# Nanobody variants against 6-carboxy-5,6,7,8-tetrahydropterin synthase

Target, bacterial 6-carboxy-5,6,7,8-tetrahydropterin synthase: MTNYVYITRRVVFSASHRLYSRHLSEQENWDIFDKCSRAKGHGHNFELFVTLKGIPDPVTGMVMNLSTLKTILQEHILDPMDHRFLNDDIAEFKDLLPSIENLVIVVWNRLKPHLGELLYEVKIIETENNFAFYRGE

Starting nanobody, numbered sequentially along its chain: QVQLAETGGGLVQPGGARTLSCAASESISDMLSMGWYRQAPGKPRELVAEITVAGVTTYGDSLKGRFTISRDNAANTVNLQMNNLAPEDTALYYCNAKSPERGKSVDYWGQGTQVTVSS

A model of the two together, with the target as the first chain:
Amino acid sequence: MTNYVYITRRVVFSASHRLYSRHLSEQENWDIFDKCSRAKGHGHNFELFVTLKGIPDPVTGMVMNLSTLKTILQEHILDPMDHRFLNDDIAEFKDLLPSIENLVIVVWNRLKPHLGELLYEVKIIETENNFAFYRGE
Amino acid sequence: QVQLAETGGGLVQPGGARTLSCAASESISDMLSMGWYRQAPGKPRELVAEITVAGVTTYGDSLKGRFTISRDNAANTVNLQMNNLAPEDTALYYCNAKSPERGKSVDYWGQGTQVTVSS
């Protein structure tokens, strides 16, 4: 019998961003993004939830060793993104607005080469009221 | 401390095949990745193949699908199947493991096993 389980690890990183489109006028950016379009940017403590789907190992009982998962998240997400200005410091955001919708996709794409078919969902909470998730669709 | 032991090297004819095996002193299912690298005299070490904890494989650009990496968790080995070998594949082949230690990726290397493709 095969039991699939979902395991989630939560990590937090601090980053700043600006929601401003060069394809819009200054007034249009203000009307759409309000304070989020301000030139100096603004910051969040992003909560990142990474969910794996897998079968527990019959000897260890684990889908993946938590130290291994922690290290993957540290090297590929936290180290490059923590205390950064996403617009300027993150390669994917040079041609992409760093909205939370795009951030979950970028994080997914950075993790997929390491986590493969185990990767089920990336979720990011930007504020208490705003989050996004992505399942690789 | 992870110790890696390569076997399977030696002399092979052009067009031949060979399987390299790497045995690890720690569980390979705990590593971020395991891989094979090679170094010919006077050349930098280059990636041959890598396999992640999740089974995702990556191959060096020049191999043209001739090599296959696999993991055997029961035997605790990582294997490299090499087909259609050519003189340019002559090199010292190293096993690599990336181990998670205190939130950091730490590289471990074997002593290497020589593969020589003779005419």
């Amino acid at each position: 019998m095969t039991n699939y389980v979902y395991i989630t690890r939560r990590v937090v990183f601090s980053a700043s961003h600006r929601l401003y489109s060069r394809h819009l006028s200054e007034q249009e950016n203000w009307d759409i993004f309000d304070k989020c379009s301000r030139a100096k940017g603004h910051g969040h403590n992003f909560e990142l939830f990474v969910t794996l789907k897998g079968i527990p190992d019959p000897v260890t009982g684990m889908v993946m060793n938590l130290s291994t998962l922690k290290t993957i998240l540290q090297e590929h997400i936290l180290d490059p993104m923590d205390h950064r200005f996403l617009n300027d410091d993150i390669a994917e955001f040079k041609d992409l607005l760093p909205s939370i919708e795009n951030l979950v996709i970028v994080v997914w794409n950075r993790l997929k080469p390491h986590l493969g078919e185990l990767l089920y969902e990336v979720k990011i909470i930007e504020t208490e009221n705003n989050f996004a998730f992505y399942r690789g669709e | 401390q992870v110790q890696l032991a390569e076997t399977g090297g030696g002399l092979v004819q052009p067009g031949g095949a060979r399987t390299l095996s790497c045995a690890a002193s720690e569980s390979i299912s705990d590593m971020l990745s395991m891989g094979w690298y090679r170094q010919a005299p006077g050349k930098p070490r280059e990636l041959v193949a890598e396999i992640t904890v999740a089974g995702v494989t990556t191959y060096g650009d020049s191999l043209k699908g001739r090599f296959t990496i696999s993991r055997d968790n029961a035997a605790n080995t990582v294997n490299l199947q090499m087909n259609n070998l050519a003189p340019e594949d002559t090199a010292l082949y190293y096993c690599n493991a990336k181990s998670p230690e205190r939130g950091k990726s730490v590289d471990y290397w074997g002593q290497g096993t020589q593969v020589t493709v003779s005419s």

All structures and binding outcomes here are computed predictions, not measurements.

1. What happens when the binder takes Asp30 to Thr in CDR1, with Pro100 to Ile and Gly103 to Tyr in CDR3? The variant ranks far lower and has no reliable placement on the target, so the starting design remains the current lead. Asp30 normally hydrogen-bonds to target Asn65 and, through a backbone bond, Thr68. Pro100 rests on the target helix at Ser67, Thr68 and Thr71, while Gly103 only grazes it. Losing proline's rigid ring may loosen the loop, but no edit is tested alone.

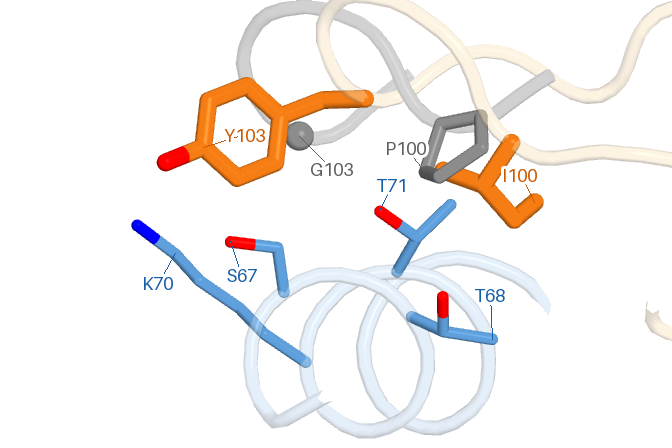
Pro100 to Ile and Gly103 to Tyr near target Ser67, Thr68, Lys70 and Thr71, with old side chains gray, new ones orange and target residues blue. Each close-up shows one of several predicted models, with close polar atoms joined by dashes; some don't hold up in repeat predictions, and the text doesn't count them.

2. How does the binder fare with Ala54 to His and Val56 to Gln in CDR2, plus Pro100 to Leu and Gly103 to Ser? It ranks much worse, with its position uncertain, and is dropped. In the current lead, Ala54 lies against target Leu115 and Leu118, and Val56 against target Pro113. Larger polar side chains may suit these nonpolar surfaces poorly, although the loss of Pro100 could matter as much.

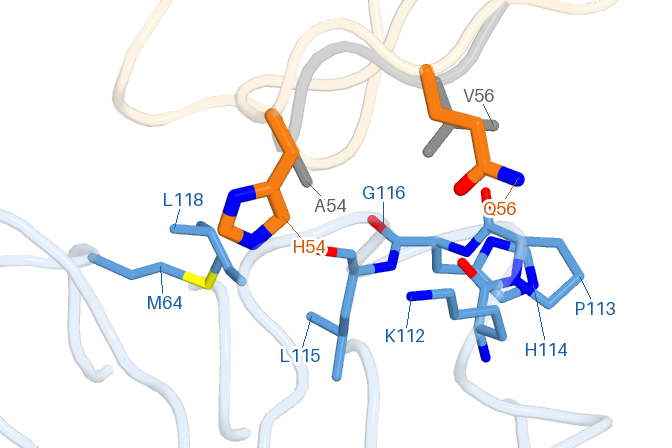
Ala54 to His and Val56 to Gln, overlaid on the earlier pose near target Pro113, Leu115 and Leu118.

3. What do Ala54 to Gly and, in CDR3, Lys104 to Arg do? The modelled interface improves greatly, and this variant becomes the current lead. Gly54 gives up alanine's contact with the target leucines and forms a backbone-to-backbone hydrogen bond with target His114, perhaps because the loop can now approach more closely. Lys104 only brushed target Thr71 and Glu75, whereas Arg104 makes a salt bridge with target Asp79. Binder Ser105 also adds a side-chain hydrogen bond to its backbone bond with Glu75. The two edits share the credit.

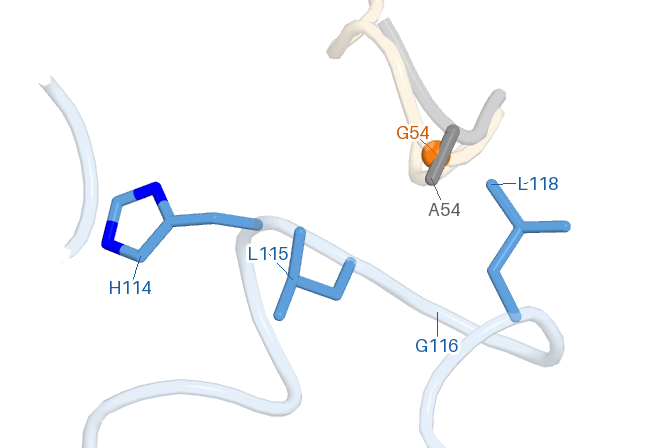
Ala54 to Gly beside target His114, Leu115, Gly116 and Leu118.

4. Where does a variant with Leu32 to His, Val53 to Phe, Gly54 to Asp and Ser105 to Thr rank? Far below the current lead, which stays, and no dependable complex is predicted. Leu32 in CDR1 covers target Thr68, Thr71 and Ile72, and Val53 sits against target Met64 and Thr68. Rings may fit these spots badly. The edits also put the Gly54 bond to target His114 and the Ser105 bonds to target Glu75 at risk.

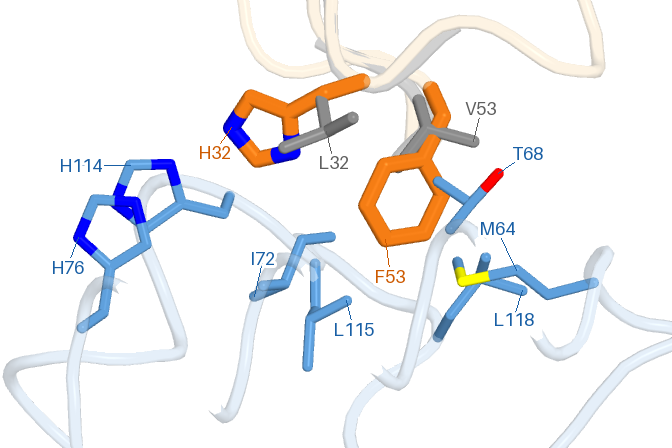
Val53 to Phe and Leu32 to His, overlaid on the earlier pose near target Met64, Thr68 and Ile72.

5. What is the effect of Leu32 to Ile together with Thr52 to Ile in CDR2? The pair is expected to hurt badly and is discarded, as the model cannot place this binder with confidence. Thr52 leans on target His114 and hydrogen-bonds to its backbone, and isoleucine has no hydroxyl to keep that bond. This is a plausible cause, but the reshaped side chain at 32, beside target Thr71 and Ile72, may contribute.

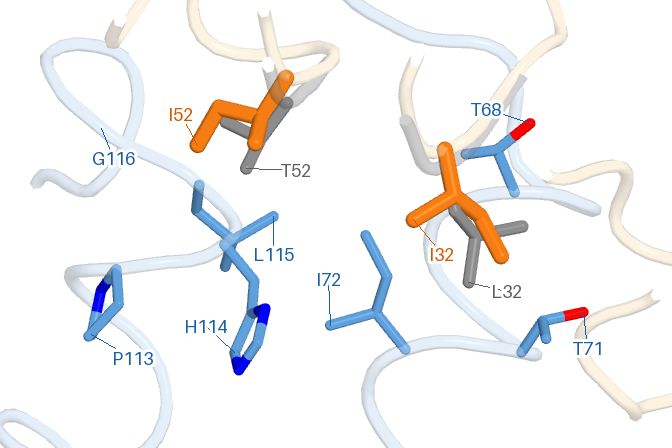
Leu32 to Ile and Thr52 to Ile near target Thr68, Thr71, Ile72 and His114.

6. How do Gly54 to Ala and Gly103 to Leu compare with the current lead? The variant ranks lower and is set aside. Ala54 regains contact with target Leu115 and Leu118 but loses the backbone bond to target His114. Leu103 reaches target Lys70 and Gln74. Elsewhere, binder Thr52 no longer rests on His114, and binder Ser105 loses its side-chain bond to target Glu75. The added nonpolar contact apparently fails to repay these losses.

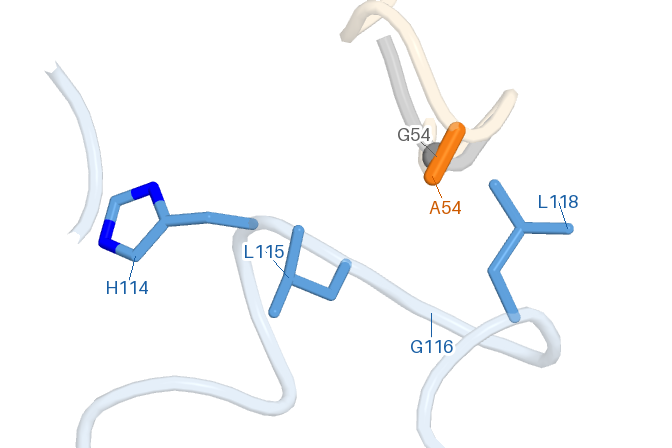
Gly54 to Ala beside target His114, Leu115 and Leu118.

7. What follows from Leu32 to Pro, Gly54 to Leu, Pro100 to Arg and Arg104 to Ser? The modelled interface deteriorates sharply, leaving no trustworthy binding position, and the current lead stands. Serine cannot replace the Arg104 salt bridge to target Asp79, and leucine may crowd the approach to target His114. Leu32 and Pro100, which both rest on target Thr68 and Thr71, are lost too, so the cause cannot be narrowed down.

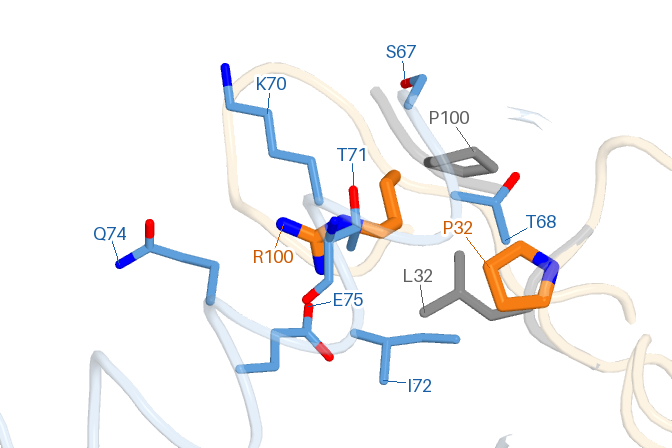
Pro100 to Arg and Leu32 to Pro, overlaid on the earlier pose near target Ser67, Thr68, Thr71 and Ile72.

8. How does the binder respond to Thr52 to Tyr, Pro100 to Phe and Arg104 to Tyr? It ranks far worse, finds no settled position and is not kept. Aromatic rings replace compact residues that lie against target His114 and the helix around target Thr68, where they may lack room. Tyr104 also has no positive charge to offer target Asp79.

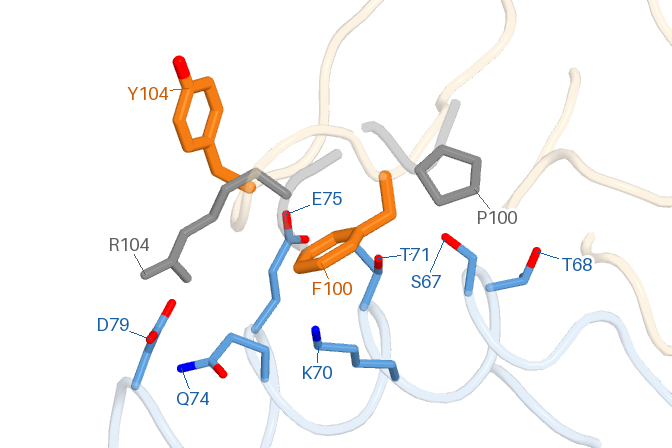
Pro100 to Phe and Arg104 to Tyr, overlaid on the earlier pose near target Thr68, Thr71, Glu75 and Asp79.

9. What comes of Asp30 to Glu, Val53 to Ile, Gly54 to Asp and Pro100 to Tyr? The variant ranks much lower, its placement is doubtful, and the current lead is unchanged. The first two edits keep their chemistry but lengthen side chains already touching target Asn65 and Met64, respectively. The others are more drastic, putting a charge by the backbone of target His114 and a large ring by target Thr68. Any of them could disturb a close fit.

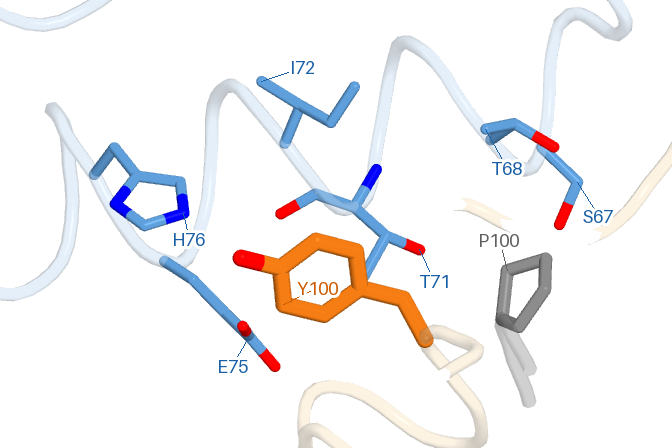
Pro100 to Tyr, overlaid on the earlier pose near target Ser67, Thr68 and Thr71.

10. What happens with Gly54 to Ala, Thr57 to Ala, Glu101 to Pro and Arg104 to Lys? The set is expected to hurt greatly and is dropped, with no reliable complex emerging. Ala54 and Lys104 restore the starting residues, which lacked the backbone bond to target His114 and the salt bridge to target Asp79. Yet the starting design did settle on the target, so the other edits may add harm through loop shape, even though neither Thr57 nor Glu101 makes steady target contact.

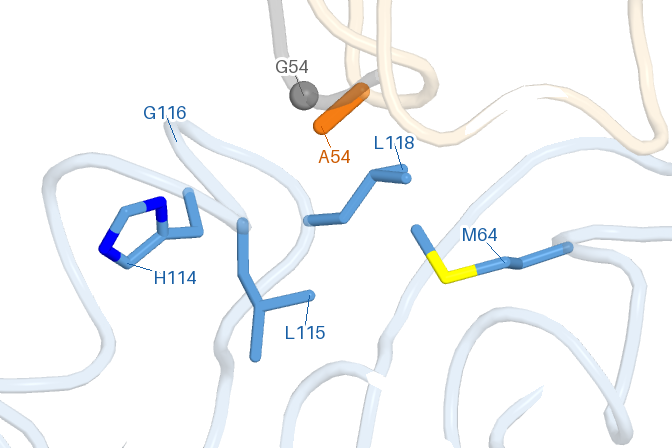
Gly54 to Ala near target Met64, His114, Leu115 and Leu118.

11. How does a variant with Asp30 to Glu, Gly54 to Glu, Pro100 to Val and Gly103 to Phe rank? Much worse than the current lead, which is retained, and its position is unresolved. Glu54 brings bulk and charge to the spot where glycine bonds with target His114. Val100 is nonpolar but cannot constrain the backbone as proline does. Those are likely costs, though inseparable from the longer Glu30 by target Asn65 and the new ring at 103.

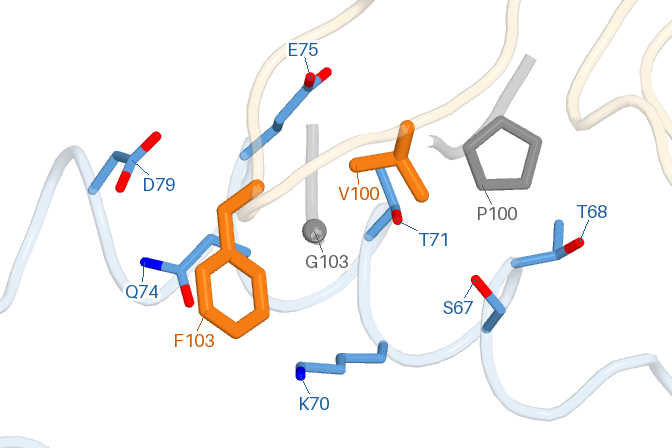
Gly103 to Phe and Pro100 to Val, overlaid on the earlier pose near target Thr68, Lys70, Thr71 and Gln74.

12. What do Glu101 to Val and Gly103 to Asp, both in CDR3, achieve? The variant ranks about level with the current lead and does not replace it. Position 101 has no lasting target contact before or after. Where Gly103 only grazed target Thr71 and Gln74, Asp103 lies against target Lys70 and forms a salt bridge with it. That bridge may be worth little, as exposed ones often are, or Val101 may offset it.

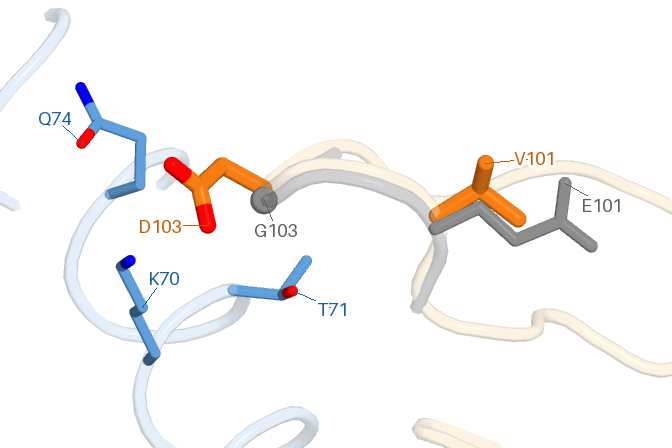
Gly103 to Asp and Glu101 to Val, with target Lys70, Thr71 and Gln74.

13. What is the result of Met31 to Thr, Leu32 to Tyr, Gly54 to Ser and Val56 to Trp? The modelled interface deteriorates severely, with no convincing placement, so none of the edits is kept. Met31 only skims target Thr68, but Leu32 and Val56 sit against target Ile72 and Pro113, respectively, where large rings may not fit as well. Even a small serine could hinder the backbone bond from position 54 to target His114.

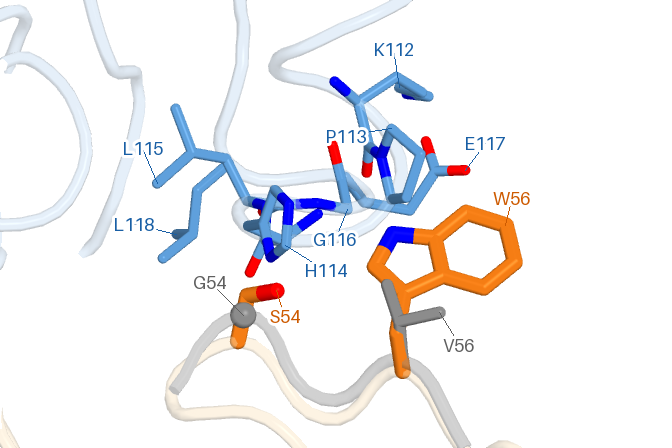
Gly54 to Ser and Val56 to Trp, overlaid on the earlier pose near target Pro113, His114 and Leu115.

14. How does the binder fare with Ile28 to Val in CDR1, plus Ser99 to Ala and Gly103 to Asp in CDR3? It ranks higher and becomes the current lead, carrying all three edits forward. Asp103 again meets target Lys70 in a salt bridge, while positions 28 and 99 have no steady target contact in either form. The same bridge brought no net gain in variant 12, so the contacts alone do not explain this result. Val28 and Ala99 may act through loop shape.

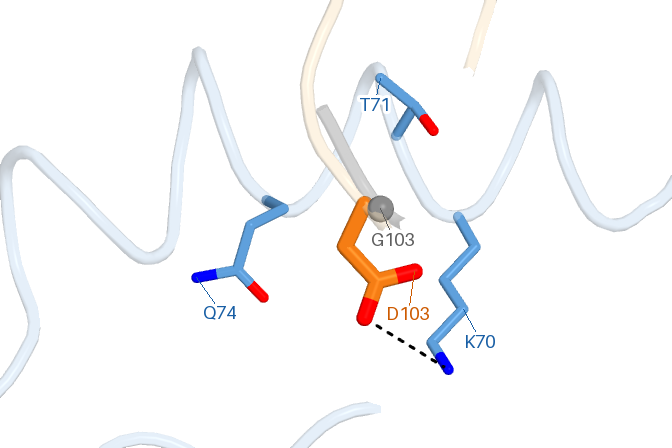
Gly103 to Asp beside target Lys70, Thr71 and Gln74.

15. What do Leu32 to Tyr and Asp103 to Gly do? The variant ranks far lower, and the current lead stays. Tyr32 keeps contact with target Thr71 and Ile72 and gains a hydrogen bond to target His76, but loses leucine's contact with target Thr68. Gly103 gives up the bridge to target Lys70. Since adding that bridge made no net difference in variant 12, the bulky tyrosine is the likelier cause, despite its new bond.

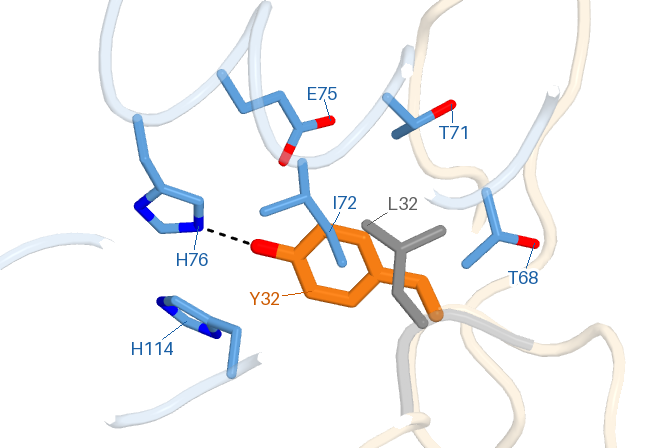
Leu32 to Tyr among target Thr68, Thr71, Ile72 and His76.

16. Where do Asp30 to Ser, Gly54 to Trp and Arg104 to Tyr leave the binder? It ranks much worse, lacks a credible position on the target and is discarded. The shorter Ser30 may not reach target Asn65, tryptophan probably obstructs the approach to target His114, and tyrosine cannot form the salt bridge with target Asp79. Their separate effects are unknown.

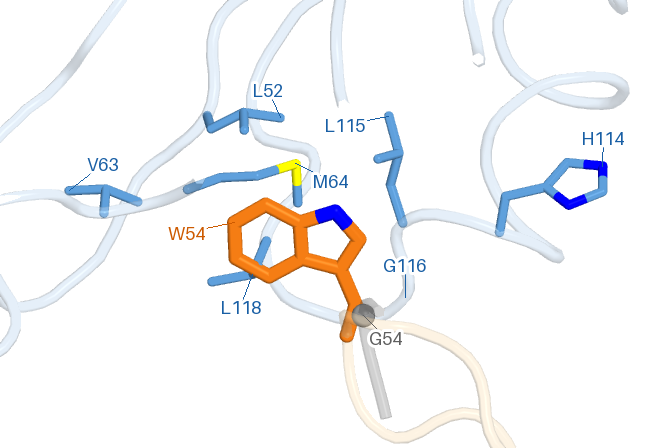
Gly54 to Trp, overlaid on the earlier pose near target Met64, His114, Leu115 and Leu118.

17. What is the effect of Leu32 to Val, Gly55 to Asp, Arg102 to Asp and Asp103 to Gly? The modelled interface improves, and this variant becomes the current lead. The smaller Val32 stays on target Thr71 and Ile72 while leaving Thr68. Gly103 loses the bridge to target Lys70 and only skims the helix, and positions 55 and 102 make no steady target contact. The contacts therefore do not explain the gain. They do suggest that the drop in variant 15 owed more to tyrosine's bulk than to losing the Lys70 bridge or the Thr68 contact.

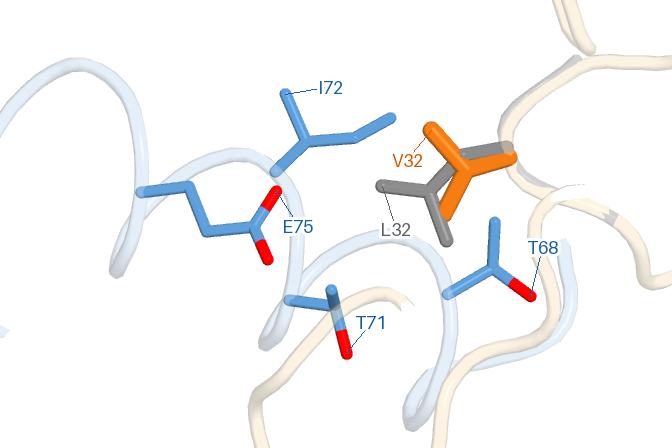
Leu32 to Val beside target Thr68, Thr71, Ile72 and Glu75.

18. What happens with Val53 to Tyr, Pro100 to Thr, Arg104 to Tyr and Ser105 to Asn? The edits are expected to hurt heavily and are not kept, and the binder's placement becomes unreliable. Tyr53 may be too large for valine's place against target Met64 and Thr68. The CDR3 edits remove the proline resting on the target helix, the charge paired with target Asp79 and the serine bonded to target Glu75, so no single edit can be blamed.

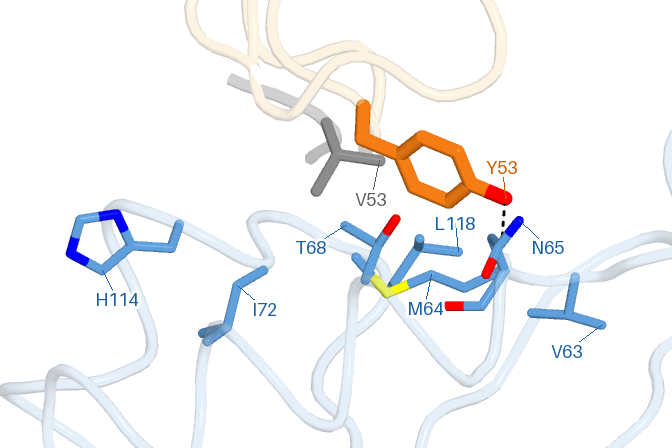
Val53 to Tyr, overlaid on the earlier pose near target Met64, Asn65 and Thr68.

The best design overall is variant 17, which ranks far higher than the start and has a confidently predicted interface. It carries Ile28 to Val, Leu32 to Val, Ala54 to Gly, Gly55 to Asp, Ser99 to Ala, Arg102 to Asp and Lys104 to Arg.

Final nanobody: QVQLAETGGGLVQPGGARTLSCAASESVSDMVSMGWYRQAPGKPRELVAEITVGDVTTYGDSLKGRFTISRDNAANTVNLQMNNLAPEDTALYYCNAKAPEDGRSVDYWGQGTQVTVSS

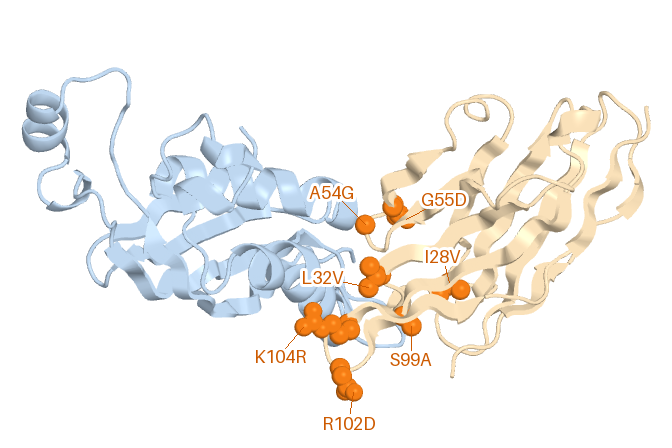
The whole final complex, with the target pale blue, the binder pale orange and side chains that differ from the start as orange spheres.

Against this target, the predictions favor compact side chains flanked by specific polar contacts. Modest nonpolar binder residues suit the target's surface: Val32 on Thr71 and Ile72, Val53 on Met64 and Thr68, Val56 on Pro113, and Pro100 on Ser67, Thr68 and Thr71. Target His114 is best met by a small hydroxyl side chain at binder position 52 and glycine at 54, both bonding to its backbone. Binder Asp30 lies against target Asn65 and keeps a backbone hydrogen bond with Thr68. The target's acidic Glu75 and Asp79 pair with binder Ser105 and Arg104, respectively, while a salt bridge to target Lys70 appears optional.

The predictions disfavor aromatic bulk at binder positions 32, 52, 53 and 56, any side chain at 54, and replacing Pro100 or Arg104. Because every variant combines edits, these preferences are inferences from patterns, and an added contact does not by itself mean stronger predicted binding.